# Side-chain recognition between a minibinder and a polymer-forming cytoskeletal protein

The starting design is an 87-residue minibinder that lies edge to edge with its target, a polymer-forming cytoskeletal protein from Alphaproteobacteria. All structures and outcomes described here are computed predictions, and real binding may differ.

Target sequence, possibly one domain of the protein: MEGTLESKDGQVIVAGTFKGNVIAKSLIIEQTSLFSGKINAEHVRIEGKADADITADHLEVSNTGSIDGKLKTNSLSVDSGAQISGNVSRIG

Starting binder sequence: NPALEGVPIEVIPIEPDPEAPKIAEEVRRRIVKLPPGLTPEELFKKVRRIVEEVLAEFGFELIIIVAVFDKNGNLIAITIPARRIPN

Modelled complex:
């Protein structure tokens, strides 16, 4: 699936293969998911694989999560076993 | 959970398929039986399992499931892009 998801006040949960942009208050990329594109949210939790540029106030990567891309966040939480490749910087 | 009875469920086959509404109906029938009081994450995991099971019964595979919750944590939409498994 390719496109843009926008839910500025709500939570979006995605499982499966997605390519595109997501704008949400909260986004969860479920385990086994493949996400590519851009993410802008207040809270992001990655339990699957993301090849993406992520801007989030709070970014959490679970033990099953994997991210490759540019990460802009003010708060990064990484569980044991998570994988992160690319740049991490502050929002600003 | 009868609160889920009115939630829009859209099954989107890659190519139009007359069974898509039937899949959505069966998913609805099963999700309304889920207990109330689940968090969005808990509810999504149970819904995903149901969706995967129903799709398999109709000979489809899941491409993606997207669930949208409002600011109060209420589920307001489920969208299910899927494809028929060729035989």
């Amino acid at each position: 699936m390719e496109g843009t998801l926008e839910s500025k006040d709500g939570q979006v949960i995605v499982a499966g293969t997605f390519k595109g942009n997501v704008i949400a208050k909260s986004l969860i990329i479920e385990q086994t998911s493949l996400f590519s594109g851009k993410i802008n949210a207040e809270h992001v939790r990655i339990e699957g694989k993301a090849d993406a540029d992520i801007t989030a106030d709070h970014l959490e990567v679970s033990n099953t999560g994997s991210i490759d891309g540019k990460l802009k966040t003010n708060s990064l939480s990484v569980d044991s076993g998570a994988q992160i490749s690319g740049n991490v910087s502050r929002i600003g | 959970n009868p609160a889920l009875e009115g939630v829009p469920i859209e099954v989107i086959p890659i190519e139009p398929d007359p069974e898509a509404p039937k899949i959505a109906e069966e998913v609805r029938r099963r999700i309304v039986k889920l207990p109330p009081g689940l968090t969005p994450e808990e509810l999504f995991k149970k819904v995903r399992r149901i969706v995967e099971e129903v799709l398999a019964e109709f000979g489809f595979e899941l491409i993606i499931i997207v669930a949208v919750f409002d600011k109060n944590g209420n589920l307001i939409a489920i969208t299910i892009p899927a494809r028929r498994i060729p035989n």

The binder's third strand and the loop before it pair with the target through backbone hydrogen bonds, joining binder I63, I65, A67 and F69 to target T17, A15, I13 and Q11, respectively. Binder I64, V66 and P81 cover a largely nonpolar patch made by target M1, L5, V14, G16 and F18. The binder's second helix sets E41, F44 and R48 against target I13, A15, I28 and E30.

Each round changes the best binder so far, called the incumbent, and is judged against it.

## Round 1: I65V

Binder I65, in the third strand, pairs with the backbone of target A15 and also packs against that residue. Shortening it to valine is predicted to be tolerated. The packing goes but the hydrogen bond stays, suggesting that the backbone matters more than the side chain here. The starting design remains the incumbent.

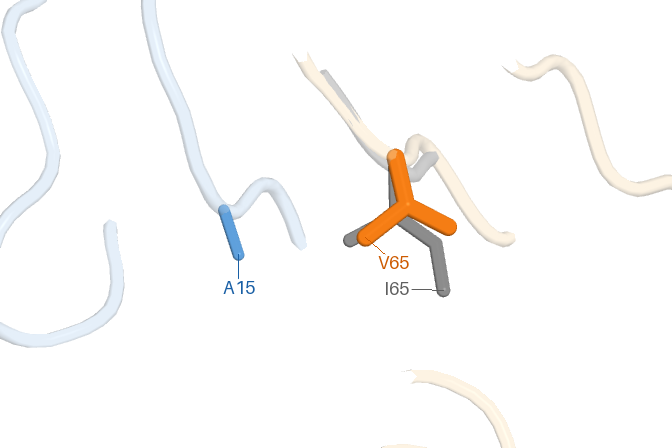
I65V beside target A15, with the old side chain gray, the new one orange and target residues blue. In every panel, a dashed line is a polar contact in that particular model; the text follows the consensus of the predictions, so the two can differ.

## Round 2: I64H and I65Y

Neighbouring strand residues both become aromatic: binder I64, which touches target M1, V14, G16 and F18, and binder I65, which rests on target A15. Predicted binding is about the same, and neither change is kept.

The histidine trades target V14 for T17, hydrogen-bonding to its backbone, while the tyrosine retains only the backbone pairing. New packing by binder F44, V66 and V68 may offset the losses.

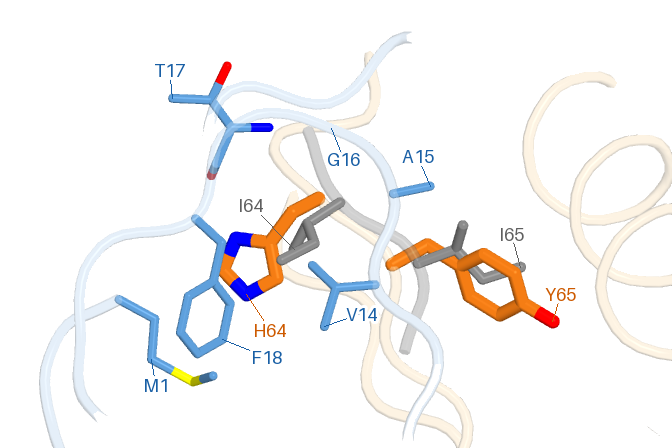
I64H and I65Y with target M1, V14, A15, G16, T17 and F18.

## Round 3: E41R

This change reverses the charge of binder E41, a helix residue lying against target I28. It is predicted to be advantageous, and the variant becomes the incumbent.

Arginine keeps the contact with target I28 and adds salt bridges to target E30 and E47. Offering hydrogen-bond donors and a positive charge to these carboxylates probably outweighs repulsion from the nearby target R45.

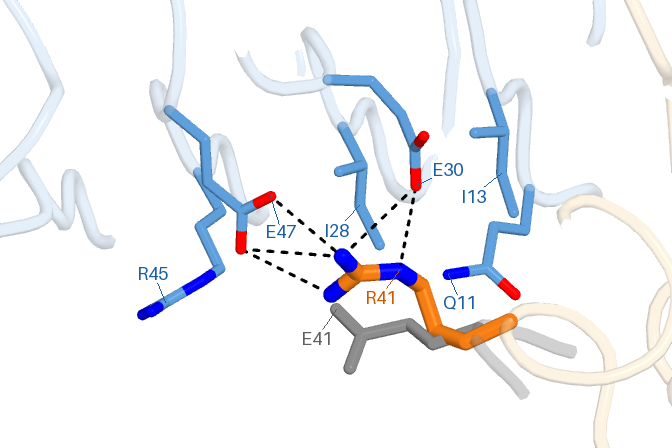
E41R with target Q11, I13, I28, E30, R45 and E47.

## Round 4: F44I and R48H

In the incumbent's helix, F44 covers target I13, V14, A15 and E30. Binder R48 touches target A15, forms a salt bridge with target E30 and hydrogen-bonds to target T32. Replacing them with isoleucine and histidine is predicted to impair binding severely, and the incumbent stands.

No reliable bound arrangement emerges. Loss of the broad ring, the salt bridge or both could be responsible.

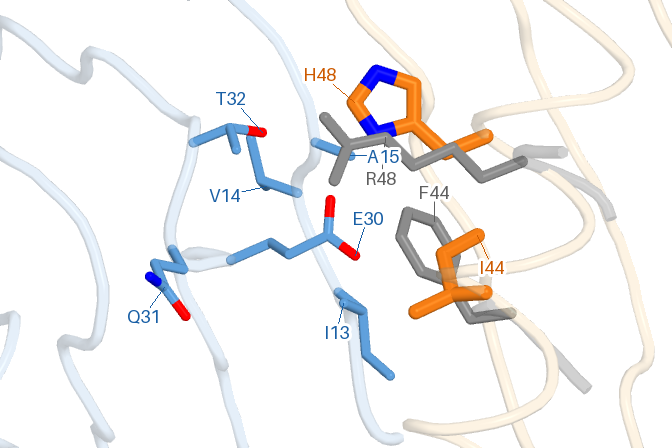
F44I and R48H with target I13, V14, A15, E30, Q31 and T32.

## Round 5: F44Y and R48M

Binder F44 gains a hydroxyl on the ring that covers target I13 through A15, while binder R48, the partner of target E30 and T32, becomes an uncharged methionine. Predicted binding is far weaker, so both changes are dropped.

The complex is too uncertain for its contacts to be read. Burying a hydroxyl may be costly, and methionine cannot form a salt bridge, but these effects are not separated.

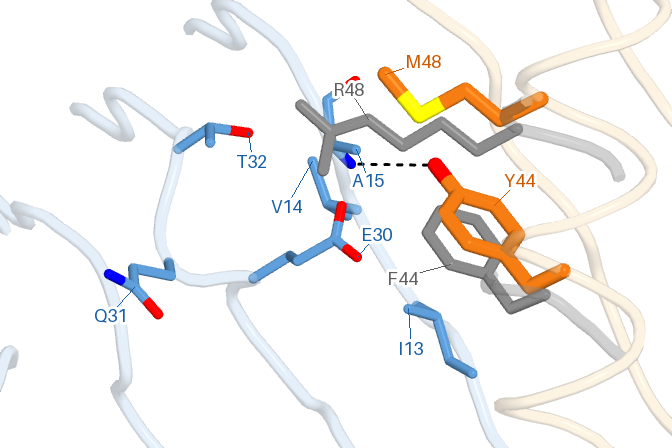
F44Y and R48M with target I13, V14, A15, E30, Q31 and T32.

## Round 6: R41H and F44Y

Histidine replaces binder R41, which bridges target E30 and E47, and tyrosine replaces binder F44 over target I13 through A15. The pair is predicted to be highly damaging and is not kept.

The binder cannot be placed with confidence even though its R48 is intact. Suspicion falls on the tyrosine shared with round 5, although histidine may also be too short to reach the carboxylates.

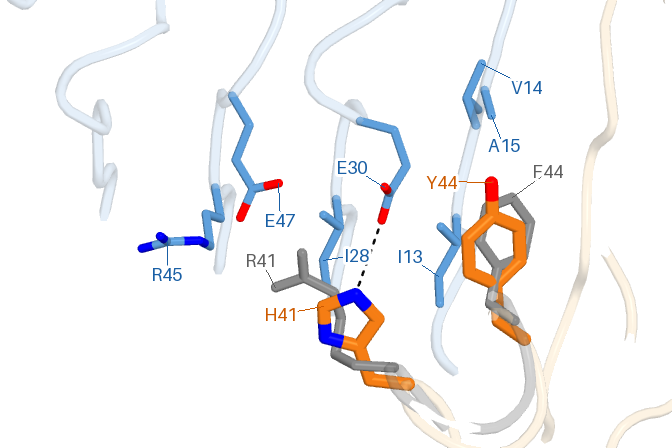
R41H and F44Y with target I13, V14, A15, I28, E30, R45 and E47.

## Round 7: T79M

Binder T79, in the fourth strand, has no steady contact with the target at this stage. Methionine here is predicted to impair binding, so threonine stays.

The longer side chain only grazes target L5, which does not explain the result. One possibility is that the strand prefers a β-branched residue such as threonine.

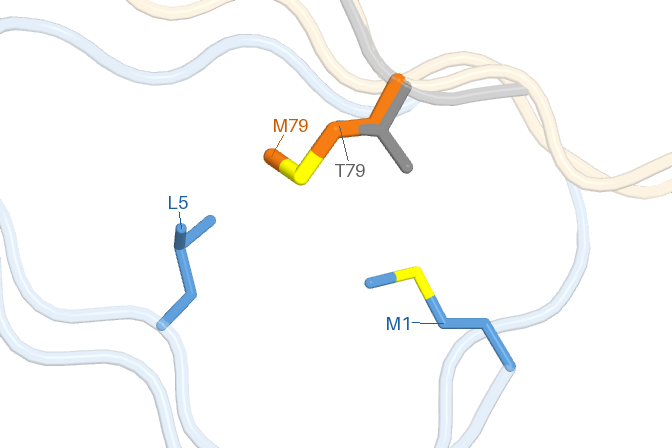
T79M with target M1 and L5.

## Round 8: R48E and F69V

Binder R48, which meets target A15, E30 and T32, becomes acidic. Binder F69, which pairs with target Q11 and leans on target I13, shrinks to valine. Predicted binding is much weaker, and the incumbent is retained.

Without a dependable model of the complex, the cause is conjecture: glutamate may repel target E30, and valine may leave target I13 less well covered.

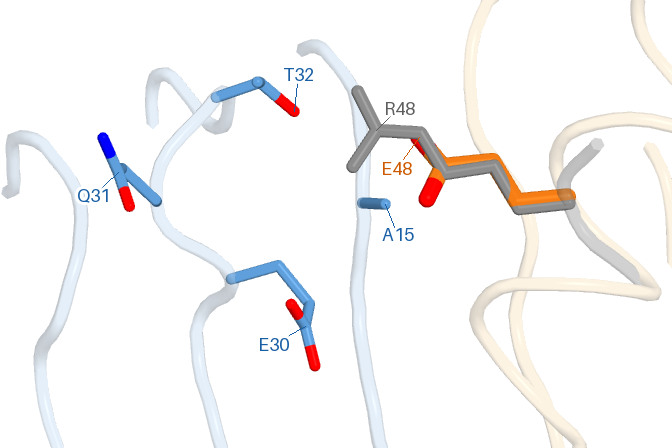
R48E with target A15, E30, Q31 and T32.

## Round 9: F44L and A67L

Leucine replaces both binder F44, whose contacts include target I13, and binder A67, which pairs with the backbone of that same residue. Together the changes are predicted to be very damaging, and they are discarded.

No well-defined binding mode remains. Leucine may be a poor substitute for the flat ring, or it may crowd the paired strands at binder position 67.

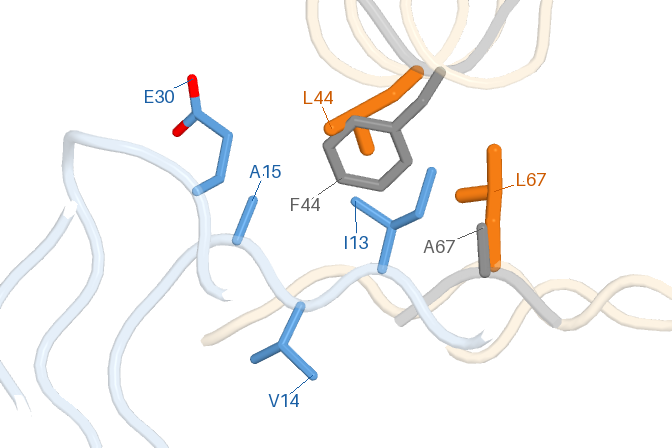
F44L and A67L with target I13, V14, A15 and E30.

## Round 10: K45R and V51T

Both changes lie in the binder's second helix, where K45 just brushes target E30 and V51 makes no lasting target contact. They are predicted to improve binding, and both enter the incumbent.

The binder's new R45 forms a salt bridge with target E30, whereas its T51 stays out of contact. The salt bridge is the likelier cause, though this round alone cannot assign the credit.

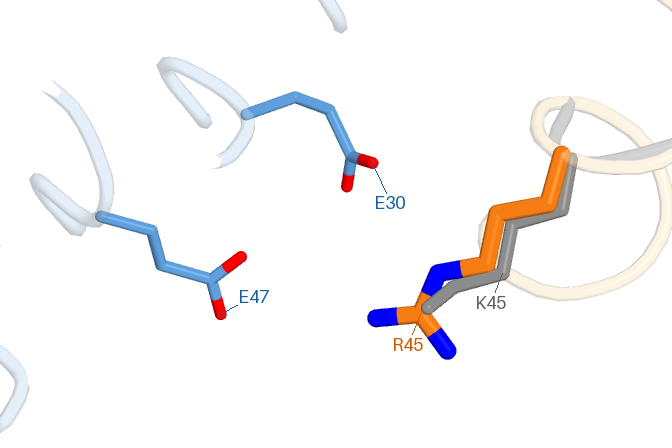
Binder K45R with target E30 and E47.

## Round 11: I64A and A77R

Binder I64, now resting on target M1, T17 and F18, is cut back to alanine. Binder A77, a fourth-strand residue with no steady target contact, becomes arginine. Predicted binding is far stronger, and both changes are carried forward.

The alanine lightly touches target A15 through F18, and the arginine skims target L5 and E6. Elsewhere, binder V66 gains packing on target F18 and binder T79 on target M1, while binder R48 loses its hydrogen bond to target T32. Less bulk may let the sheet settle against the target, but neither change is tested alone.

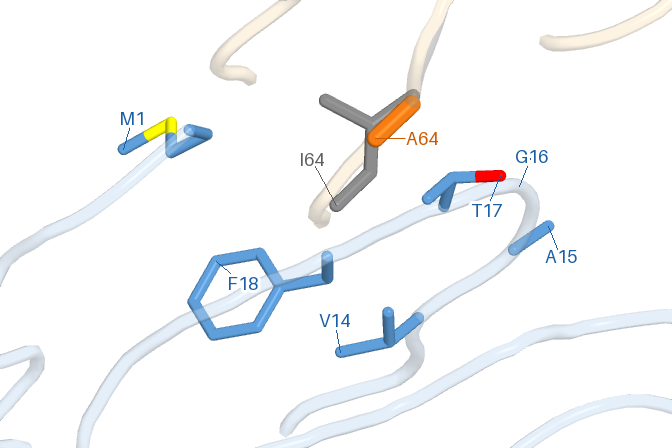
I64A with target M1, V14, A15, G16, T17 and F18.

## Round 12: I14E and A67G

Binder I14, a loop residue without a regular target partner, becomes glutamate, and binder A67, paired with target I13, becomes glycine. The combination is predicted to be tolerated, leaving the incumbent in place.

Glycine preserves the backbone hydrogen bond, which is probably what this position mainly supplies. Binder T79 loses its contact with target M1 at no evident cost.

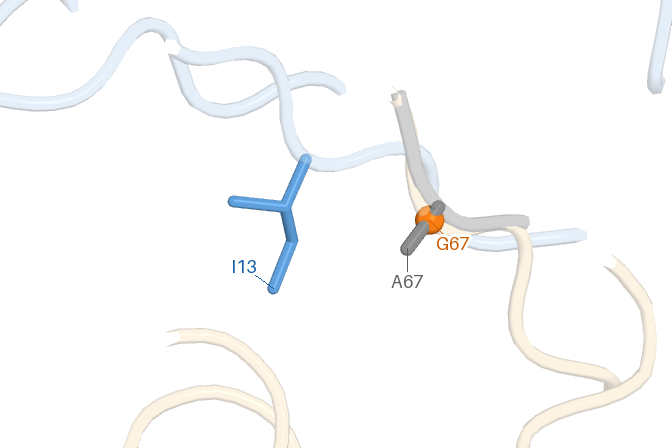
A67G with target I13.

## Round 13: I63M and A64F

Methionine replaces binder I63, which both pairs with and packs against target T17. Phenylalanine replaces binder A64, which is in light contact with target A15 through F18. Predicted binding is weaker, and neither is adopted.

The ring lies against target M1, G16, T17 and F18, and binder R48 regains its bond to target T32. However, the methionine keeps only the backbone bond, and binder T79 parts from target M1. The ring's contacts may come at the expense of neighbouring ones, though the methionine could equally be the cause.

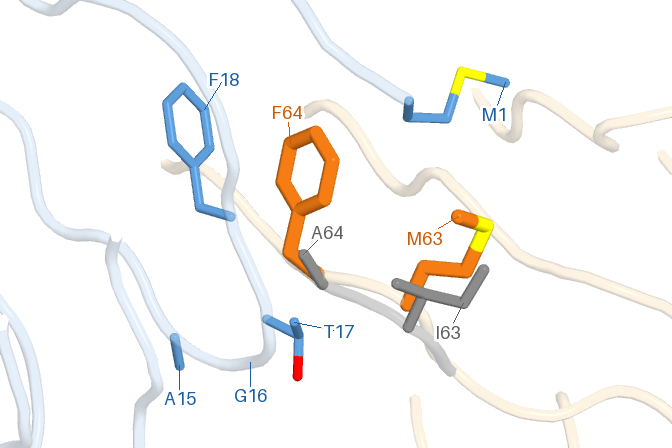
I63M and A64F with target M1, A15, G16, T17 and F18.

## Round 14: R41F

Binder R41 lies on target I28 and forms salt bridges with target E30 and E47. A change to phenylalanine is predicted to be damaging, so arginine stays.

The ring packs against target I13, I28 and E30, and binder R48 takes up a salt bridge with target E30. This apparently fails to make up for the polar bonds lost at binder position 41.

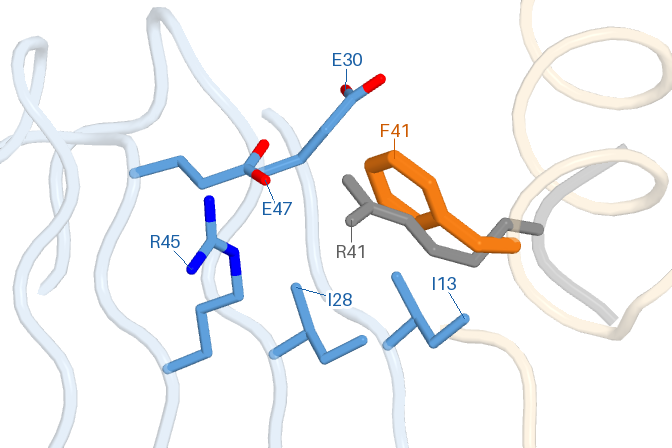
R41F with target I13, I28, E30, R45 and E47.

## Round 15: T51V and A67G

Binder T51, which has no steady target contact, returns to valine, and binder A67, opposite target I13, loses its methyl group. Predicted binding is essentially unchanged, and the incumbent holds.

Valine likewise stays out of contact, and glycine maintains the strand pairing. That the threonine can be given up points to K45R as the useful change in round 10.

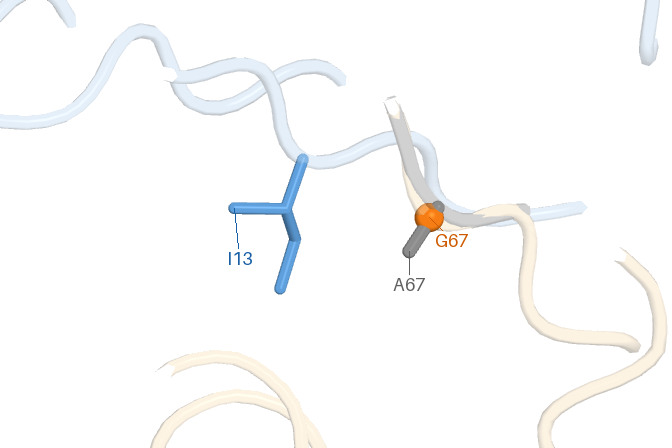
A67G beside target I13.

## Round 16: R41Q and R48H

Glutamine replaces binder R41, the salt-bridge partner of target E30 and E47, and histidine replaces binder R48, which in this incumbent touches only target A15. These changes are predicted to be tolerated but are not carried forward.

Glutamine still rests on target I28 and hydrogen-bonds to target E30 and E47, while histidine keeps the contact with target A15. A neutral donor therefore seems sufficient at binder position 41, perhaps partly because it avoids repelling target R45.

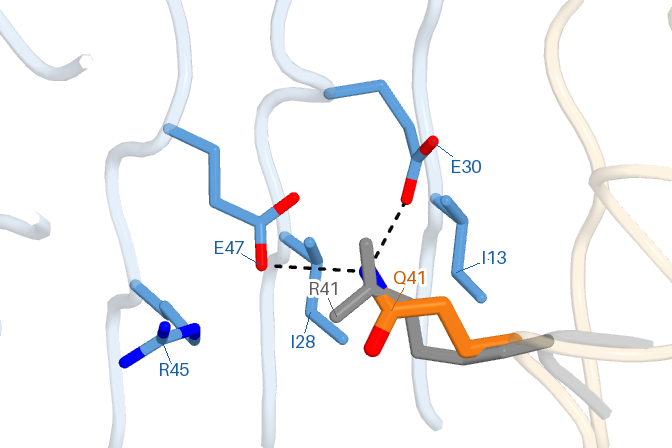
R41Q with target I13, I28, E30, R45 and E47.

## Round 17: R41E and F44I

Binder R41, beside target I28, E30 and E47, reverts to glutamate. Binder F44, spread across target I13, V14, A15 and E30, becomes isoleucine. The pair is predicted to impair binding greatly and is set aside.

Glutamate forms a salt bridge with target R45 but sits close to the like charge of target E47. Isoleucine reaches only target I13. Binder I65, V66 and T79 also lose packing, although binder R48 bonds again to target E30 and T32. The charge reversal undoes round 3, and the missing ring probably adds to the damage.

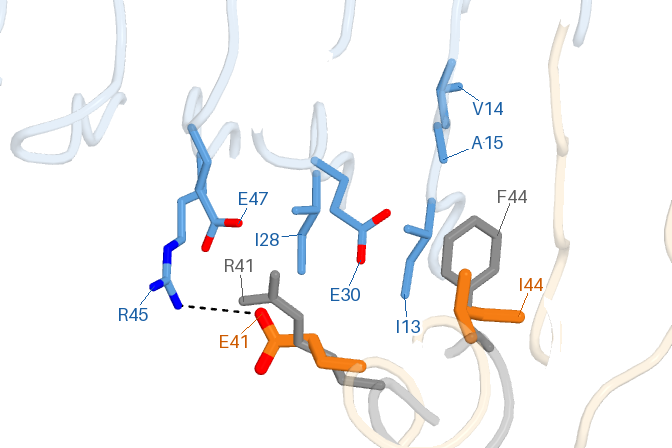
R41E and F44I with target I13, V14, A15, I28, E30, R45 and E47.

## Round 18: R48H and A56G

In the binder's second helix, R48, which rests on target A15, becomes histidine, and A56, which lacks a steady target contact, becomes glycine. Predicted binding stays about level, so the incumbent remains.

Histidine makes only glancing contact with target A15, and glycine finds no partner. Arginine appears dispensable at binder position 48 in this setting, possibly because binder R41 and R45 can attend to target E30.

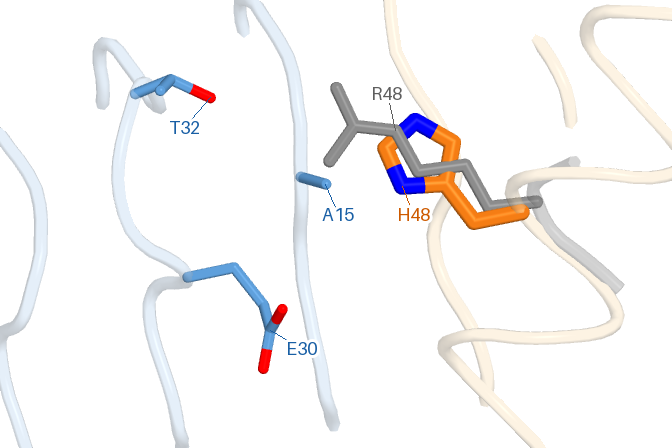
R48H with target A15, E30 and T32.

## Round 19: A67G

Binder A67, the backbone partner of target I13, changes to glycine on its own. This is predicted to be tolerated, and the incumbent keeps its alanine. The hydrogen bond persists, supporting the inference from rounds 12 and 15 that the methyl group contributes little.

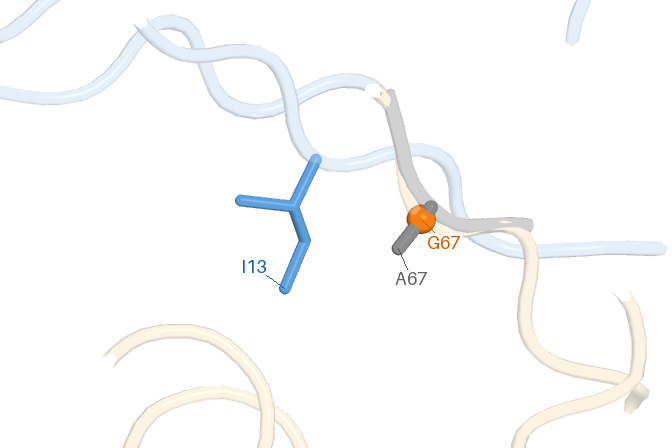
A67G opposite target I13.

## The best design

The best design overall is the incumbent from round 11, carrying E41R, K45R, V51T, I64A and A77R. Its predicted binding is far stronger than that of the starting design, and its interface is modelled with confidence.

Final binder sequence: NPALEGVPIEVIPIEPDPEAPKIAEEVRRRIVKLPPGLTPRELFRKVRRITEEVLAEFGFELIAIVAVFDKNGNLIRITIPARRIPN

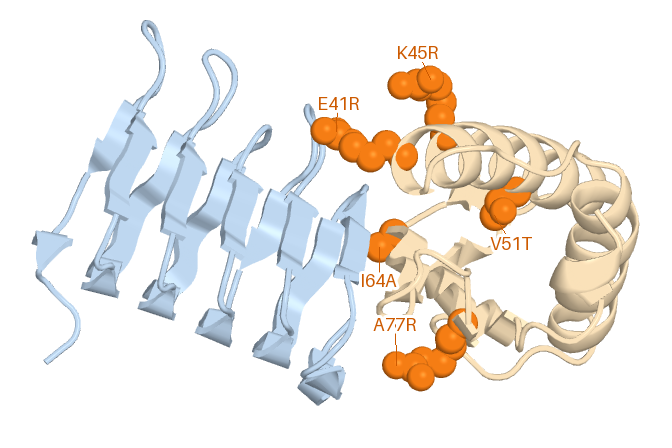
The whole final complex, with the target pale blue, the binder pale orange and side chains that differ from the start as orange spheres.

## What this target wants from a binder

The predictions favor an edge strand in which binder positions 63, 65, 67 and 69 pair with the backbone of target T17, A15, I13 and Q11. There is some latitude in their side chains: isoleucine or valine serves at 65, and alanine or glycine at 67. Alongside, binder V66, V68, T79 and P81 cover target V14, F18, L5 and M1. A small residue at binder position 64 together with arginine at 77 is strongly favored, though their separate shares are unknown.

On the binder's helix, the predictions favor a long hydrogen-bond donor at 41, arginine or glutamine, facing target E30 and E47, and probably arginine at 45. Phenylalanine is best retained at binder position 44, over target I13 through A15. Every variant that replaces it fares far worse, although each also carries a second change. Binder position 48 accepts histidine in the final setting.

The binder changes that the predictions advise against are an acidic residue or phenylalanine at 41, methionine at 79, and the combinations I63M with A64F, R48E with F69V, and F44L with A67L.